Scientist: The site on this Pseudomonas DNA methylase mixes greasy leucines with charged arginines and glutamates, mostly on helices. How does a binder cover the hydrocarbon without stranding polar groups away from water?

The target is: MPPKHRPLPAWHKQRARELRTTATDAEVRLWYCLRSGRLGGLKFRRQHPLPPYILDFYCEAAKLAVELDGSQHGGEDDAARTLDLEREGIMVLRFWNDQALKETEAVLQEIYRVASERIALLTL

The starting minibinder, 67 residues long, is: ERLVPLPYVTASGRIMQMYLRVTPAKLERILAALEEPVAAEPPATARRLRRLMRRTAREHGVRYRGR

Co-folded model of the target and the binder:
Amino acid sequence: MPPKHRPLPAWHKQRARELRTTATDAEVRLWYCLRSGRLGGLKFRRQHPLPPYILDFYCEAAKLAVELDGSQHGGEDDAARTLDLEREGIMVLRFWNDQALKETEAVLQEIYRVASERIALLTL
Amino acid sequence: ERLVPLPYVTASGRIMQMYLRVTPAKLERILAALEEPVAAEPPATARRLRRLMRRTAREHGVRYRGR
Repeated sequence: MPPKHRPLPAWHKQRARELRTTATDAEVRLWYCLRSGRLGGLKFRRQHPLPPYILDFYCEAAKLAVELDGSQHGGEDDAARTLDLEREGIMVLRFWNDQALKETEAVLQEIYRVASERIALLTL
Repeated sequence: ERLVPLPYVTASGRIMQMYLRVTPAKLERILAALEEPVAAEPPATARRLRRLMRRTAREHGVRYRGR
């Protein structure tokens, strides 16, 4: 008896690959800008564990998490995650993957502004 | 330490809240330090910022000298 399945159309596979590539490119682009204190001396860590979560980028001095989202909306999961992090005193800034790629400088300026303000208040 | 809300003004001029985990002594210093930039805002904005800061001060038992 021959198999009854059909492969997915080529354009469908290409679309899925494009979405994965955009998320990877965005994370790589932002990390390149944040690593080694490159954004105004701010110290970020990538893939920082805070069980049950792993934060995309985290600055301890500012208690600031920066997270990248794809075109999919997290909805309720994002809200619960934000509340859990708030209990730890951690603020979450979220950007779309497309923002990080197409408006990189604006994203960095916002990260710097928020991190700097928080550090100033936390160190008083 | 306590989780406290503090107001700030966004680039678009909106008033938002951010959360910090600080001691009451640090909160008192923060509220005092915020008075100078608050006084530089338009009068209606400054009044709203001070109201929020007074609420936070009251809820956490610290002095706030903004007027």

Colleague: It approaches mainly with its second strand and first helix. The structures and outcomes we discuss are computed predictions, plausible but unchecked by measurement. Each round is compared with the baseline, meaning the best design so far.

Scientist: Give a verdict on the binder mutation R21Q: tighter, looser, or the same?

Colleague: Much looser, by prediction. Arg21, on the binder's second strand, hydrogen-bonds to the backbone of target Arg87. With glutamine, no reliable bound arrangement emerges. Being shorter and neutral, it may be unable to replace that bond.

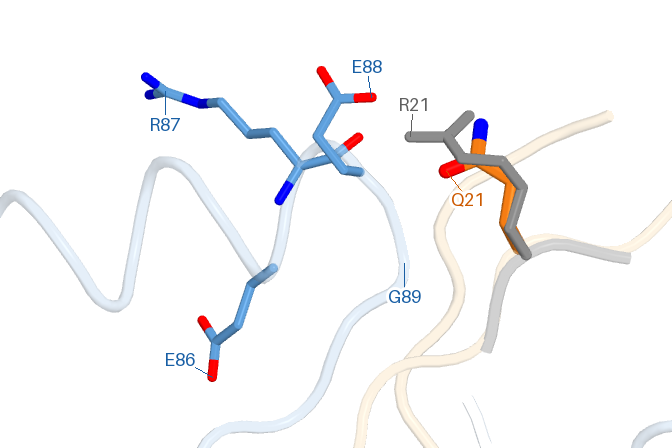
R21Q is shown near target Glu86, Arg87 and Glu88, with the old side chain gray, the new one orange and target residues blue. Dashes in these pictures mark polar contacts in a single prediction; the text counts only contacts that most of the models share.

Scientist: Does M18Y enhance binding?

Colleague: No, it sharply reduces predicted binding. Met18, on the same binder strand, rests against target Arg118, while the tyrosine variant cannot be placed with confidence. A rigid ring may fit poorly where flexible methionine can adapt.

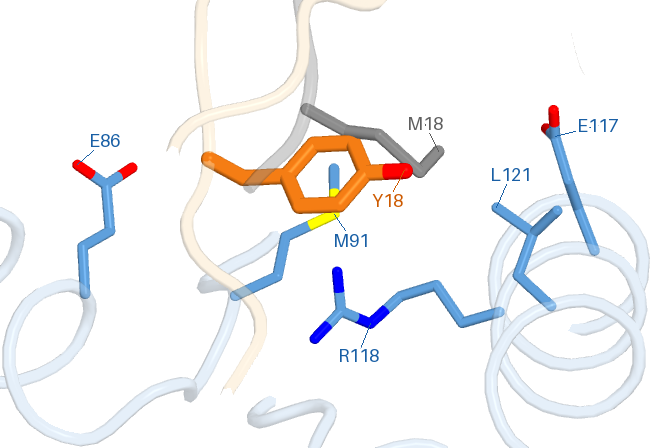
M18Y is shown with target Met91, Glu117, Arg118 and Leu121.

Scientist: Do Y8F, L20T and K26E together tend to improve or spoil binding?

Colleague: They are expected to spoil it badly. In the binder, first-strand Tyr8 grazes target Met91 and Glu117, second-strand Leu20 lies against target Leu121 and Leu122, and first-helix Lys26 hydrogen-bonds to the backbone of target Leu122. The variant has no dependable placement, and this round alone cannot divide the blame.

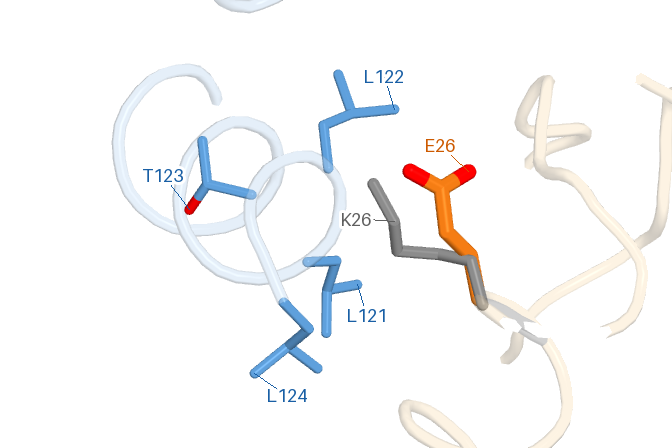
K26E is shown near target Leu121 to Leu124, with the variant laid onto the baseline's pose.

Scientist: Is R29N an upgrade over the baseline?

Colleague: No, it is a large predicted downgrade. Arg29, on the binder's first helix, hydrogen-bonds to the backbone of Leu124 at the target's tip. Asparagine leaves the docking uncertain, probably because it is too short to span that gap.

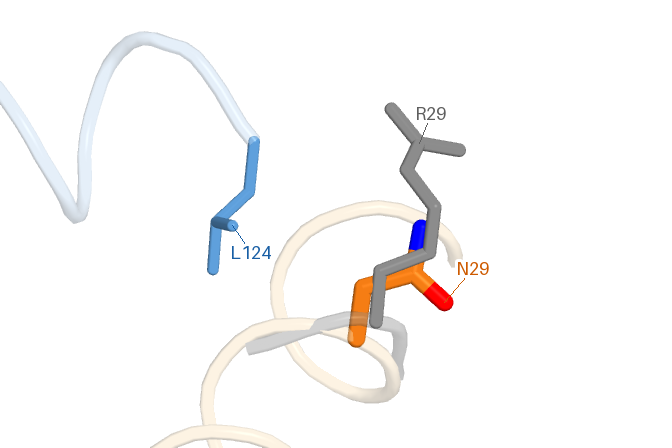
R29N is shown with target Leu124.

Scientist: True or false: K26E alone would outperform the baseline.

Colleague: False, it is predicted to bind far worse, with no convincing complex. Glutamate cannot donate lysine's hydrogen bond to the backbone of target Leu122. This mutation could account for the triple variant's loss, though that does not clear its companions.

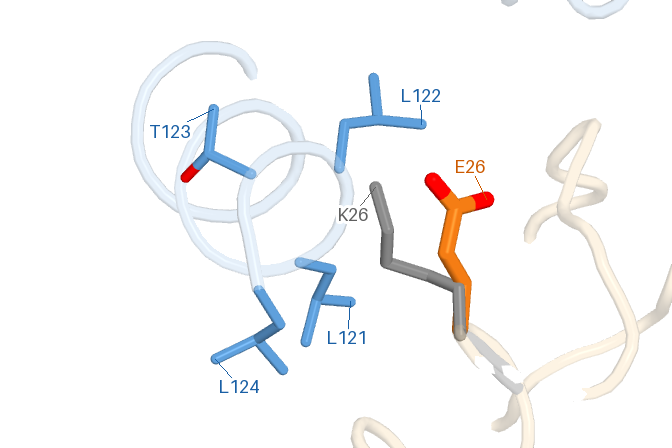
K26E is overlaid on the baseline's pose beside target Leu121 to Leu124.

Scientist: How does Y19E look for binding?

Colleague: Poor; modelled binding deteriorates greatly. Tyr19, on the binder's second strand, leans on target Glu86 and makes a backbone hydrogen bond to target Arg118. The variant's position is unresolved. Glutamate removes the ring and may also repel Glu86.

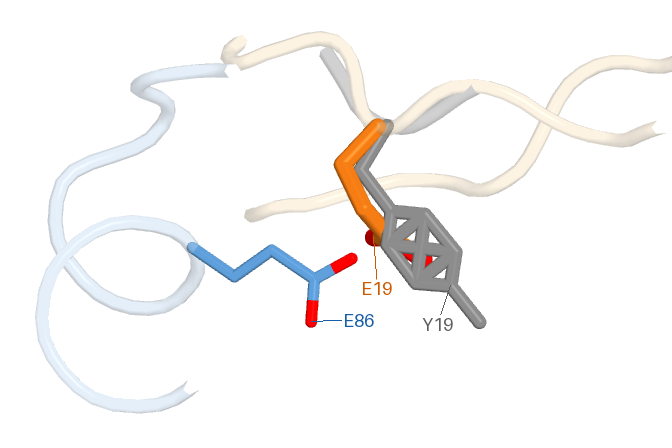
Y19E is overlaid on the baseline's pose beside target Glu86.

Scientist: Your verdict on Y19E, R21F and A33I together: tighter, looser, or the same?

Colleague: Far looser in the model, with no trustworthy docking. Besides repeating Y19E, this removes the side chain that bonds to target Arg87. Ala33, on the binder's first helix, only brushes target Leu124. Since Y19E is damaging alone, we learn little about the other two.

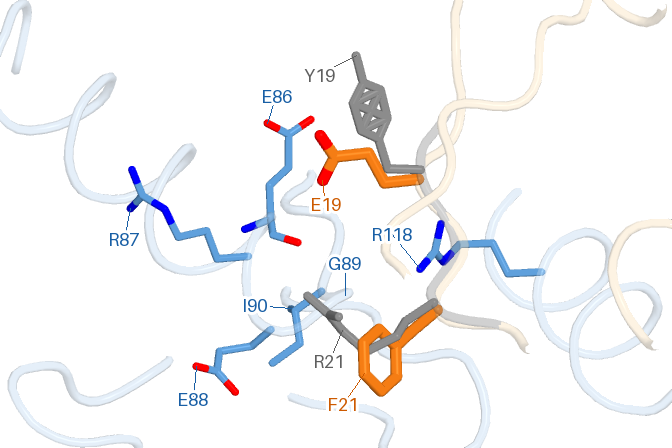
Y19E and R21F are overlaid on the baseline's pose near target Glu86 to Ile90 and Arg118.

Scientist: Does K26Y enhance binding?

Colleague: No, predicted binding falls steeply, and the binder's placement becomes doubtful. Tyrosine can donate a hydrogen bond, but its loss alongside glutamate's suggests that the backbone of target Leu122 suits a flexible, positive donor. Carbonyls at a helix's end often do.

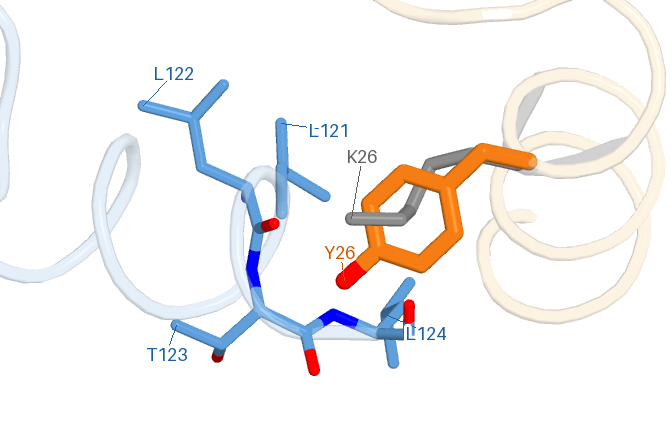
K26Y is overlaid on the baseline's pose beside target Leu121 to Leu124.

Scientist: Does Y19K tend to improve or spoil binding?

Colleague: It is predicted to spoil it severely. Lysine could in principle pair with target Glu86, yet no credible complex forms. With both charges faring badly, the likelier need is tyrosine's broad packing surface.

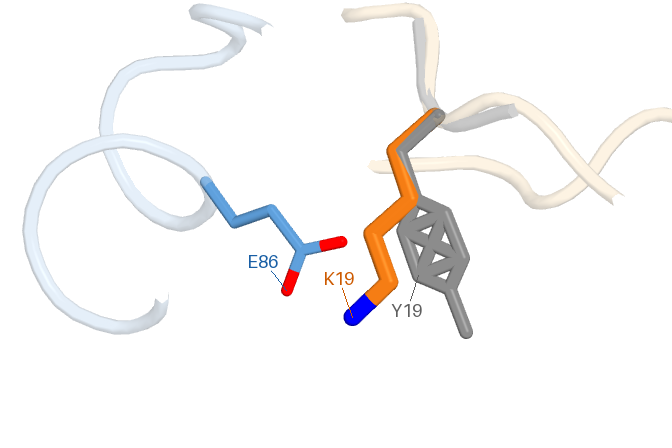
Y19K is overlaid on the baseline's pose beside target Glu86.

Scientist: Is M18Q an upgrade over the baseline, which is still the starting design?

Colleague: Yes, it is a predicted upgrade and becomes the baseline. Methionine's packing against target Arg118 gives way to a hydrogen bond. Glutamine has similar reach, and its amide oxygen can accept a bond from arginine, which plausibly explains the gain.

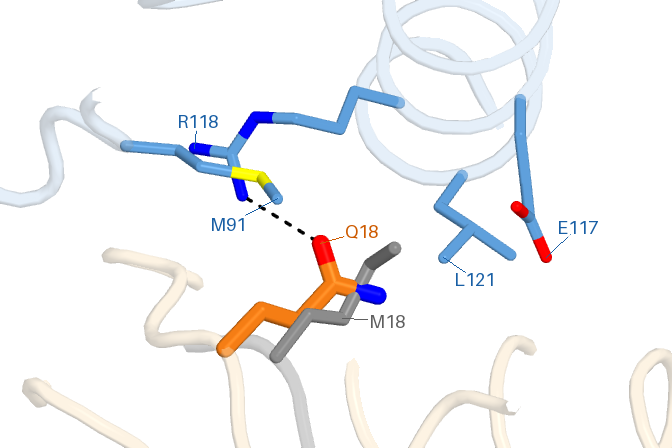
M18Q is shown with target Met91, Glu117, Arg118 and Leu121.

Scientist: True or false: Q18T would outperform this new baseline.

Colleague: False, it is expected to underperform by a wide margin. Threonine also hydrogen-bonds to target Arg118, so the contacts do not explain the loss. Perhaps a short, branched side chain makes that bond only at a cost to the surrounding fit. Gln18 stays.

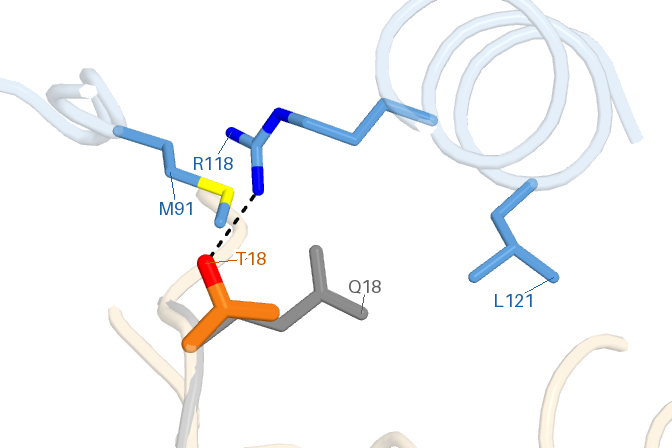
Q18T is shown with target Met91, Arg118 and Leu121.

Scientist: How does L20I look?

Colleague: Poor; computed binding drops heavily. Binder Leu20 nestles against target Leu121 and Leu122, whereas the isoleucine variant has no clear seat. Isoleucine is just as greasy but branches nearer the backbone, so shape seems to matter.

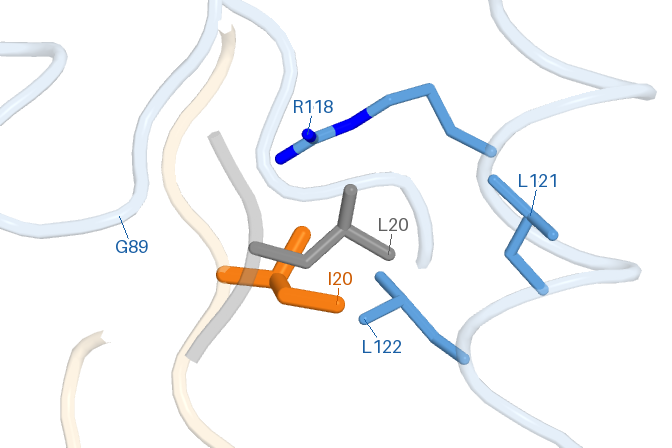
L20I is shown with target Gly89, Arg118, Leu121 and Leu122.

Scientist: Tighter, looser, or the same for I30N?

Colleague: Much looser, by prediction. Ile30, on the binder's first helix, sits against target Leu121 and Leu124. Asparagine leaves the complex ill-defined, presumably because leucine side chains offer its amide nothing to replace bonds to water.

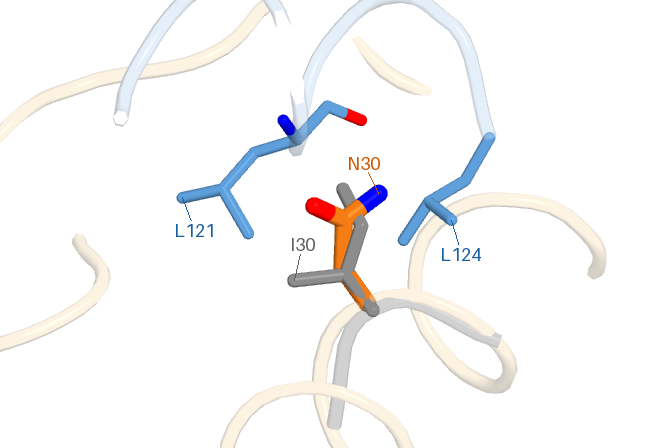
I30N is overlaid on the baseline's pose beside target Leu121 and Leu124.

Scientist: Does T10S enhance binding?

Colleague: Yes, it enhances predicted binding and joins M18Q in the baseline. Neither threonine nor serine at this spot on the binder's first strand keeps a lasting contact with the target. The mutation removes a methyl group, but the contacts do not reveal why that helps.

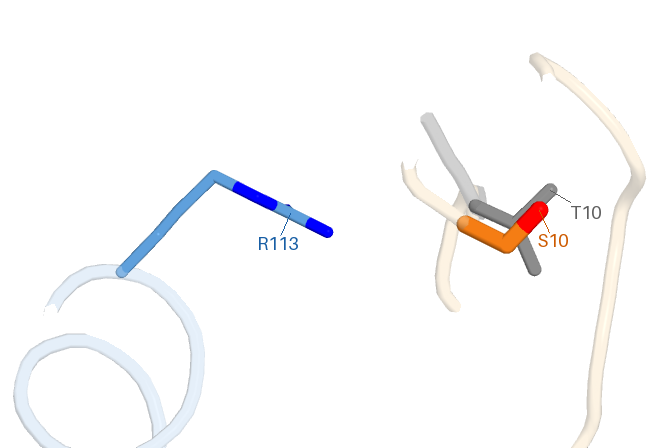
T10S is shown with target Arg113.

Scientist: Does A11G tend to improve or spoil binding?

Colleague: It seems to do neither in the model, so alanine stays. This binder loop residue only skims target Glu110 and Arg113, before and after, suggesting that its methyl group contributes little.

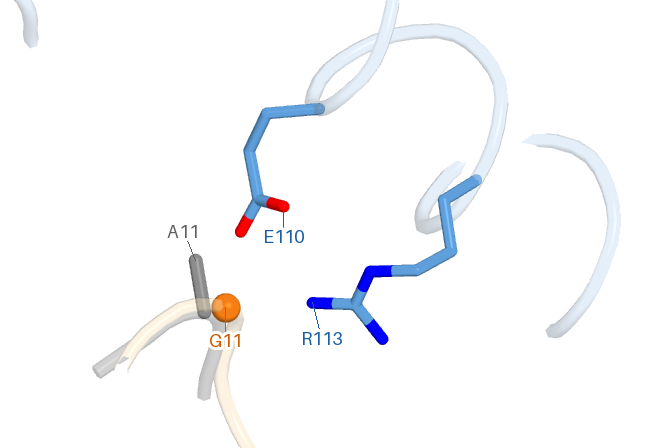
A11G is shown with target Glu110 and Arg113.

Scientist: Is the combination of R2E, A44E and R48E an upgrade?

Colleague: Yes, it is a predicted upgrade, and all three enter the baseline. Binder position 2 is on the first strand, and 44 and 48 are on the second helix. None touches the target consistently, before or after, but binder Arg21 gains packing against target Glu88. The more negative charge might suit the arginine-rich target, though no single mutation can take the credit.

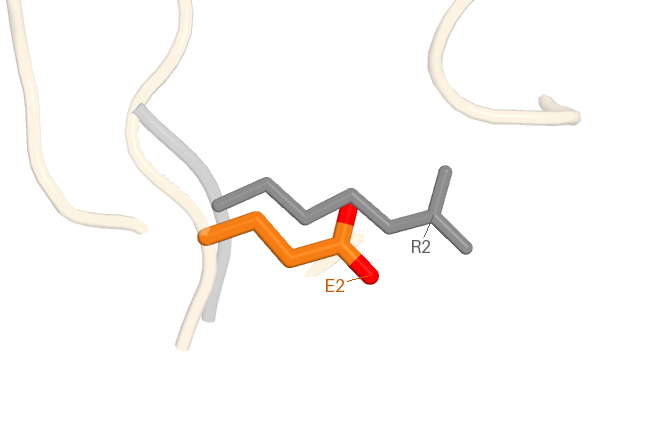
R2E is shown, with no target residue close enough to be drawn.

Scientist: True or false: E59A would outperform that baseline.

Colleague: False, the two are predicted to roughly tie, and Glu59 is kept. This position on the binder's second helix has no persistent target contact with either residue. Evidently not every negative charge matters.

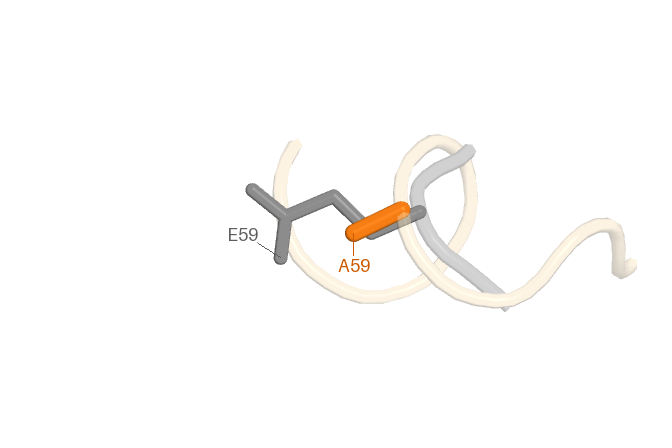
E59A is shown, with no target residue near enough to appear.

Scientist: How does L20A look?

Colleague: Poor; expected binding weakens greatly, with no well-defined complex. Alanine's lone methyl probably cannot fill the space that leucine occupies against target Leu121 and Leu122.

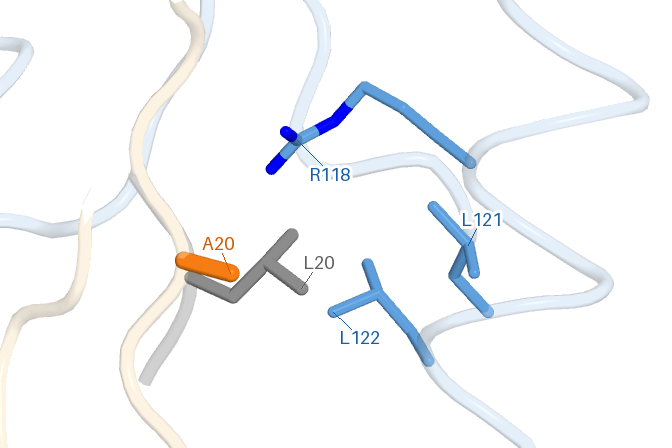
L20A is shown with target Arg118, Leu121 and Leu122.

Scientist: Give a verdict on Q18L: tighter, looser, or the same?

Colleague: Far looser in the prediction, and the docking is uncertain. Leucine cannot make glutamine's hydrogen bond to target Arg118. Nonpolar methionine does allow a bound arrangement in the starting design, so leucine's branching may hurt too. The baseline stands.

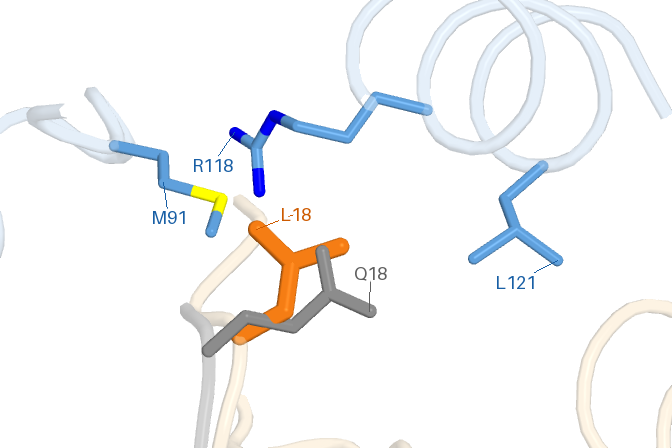
Q18L is overlaid on the baseline's pose near target Met91, Arg118 and Leu121.

Scientist: Which design is best overall?

Colleague: The one carrying R2E, T10S, M18Q, A44E and R48E. It is predicted to bind far better than the start, with a confidently modelled interface.

Its sequence is: EELVPLPYVSASGRIMQQYLRVTPAKLERILAALEEPVAAEPPETARELRRLMRRTAREHGVRYRGR

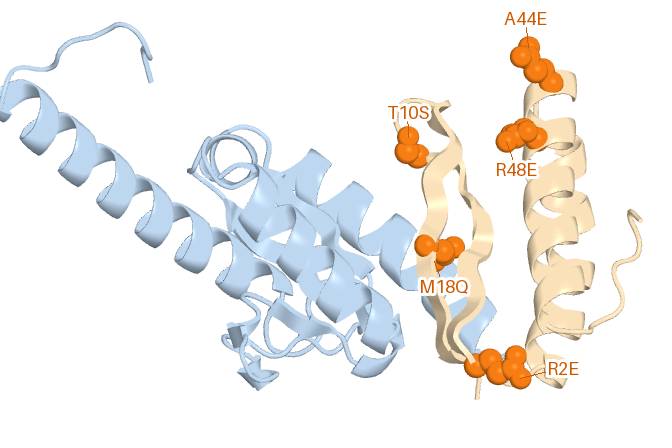
The final complex is shown with the target pale blue, the binder pale orange and side chains that differ from the start as orange spheres.

Scientist: What does this target want from a binder?

Colleague: The predictions favor a closely fitted hydrophobic patch edged by hydrogen bonds. Binder Leu20, Ile30 and Leu34 together cover target Leu121, Leu122 and Leu124, and binder Tyr19 lies against target Glu86. Binder Leu3 and Tyr8 add packing on target Arg87 and Met91, though neither is varied alone.

For the hydrogen bonds, they favor long, positive side chains at binder positions 21, 26 and 29, reaching the backbone of target Arg87, Leu122 and Leu124 respectively. Facing target Arg118, binder position 18 does best with glutamine, an unbranched acceptor. Away from the contacts, serine at 10 and the glutamates at 2, 44 and 48, as a group, are favored for less certain reasons.

The predictions argue against shrinking or reshaping binder Leu20, making position 30 polar, charging position 19, putting a branched or aromatic residue at 18, or giving up the long donors that reach the target's backbone.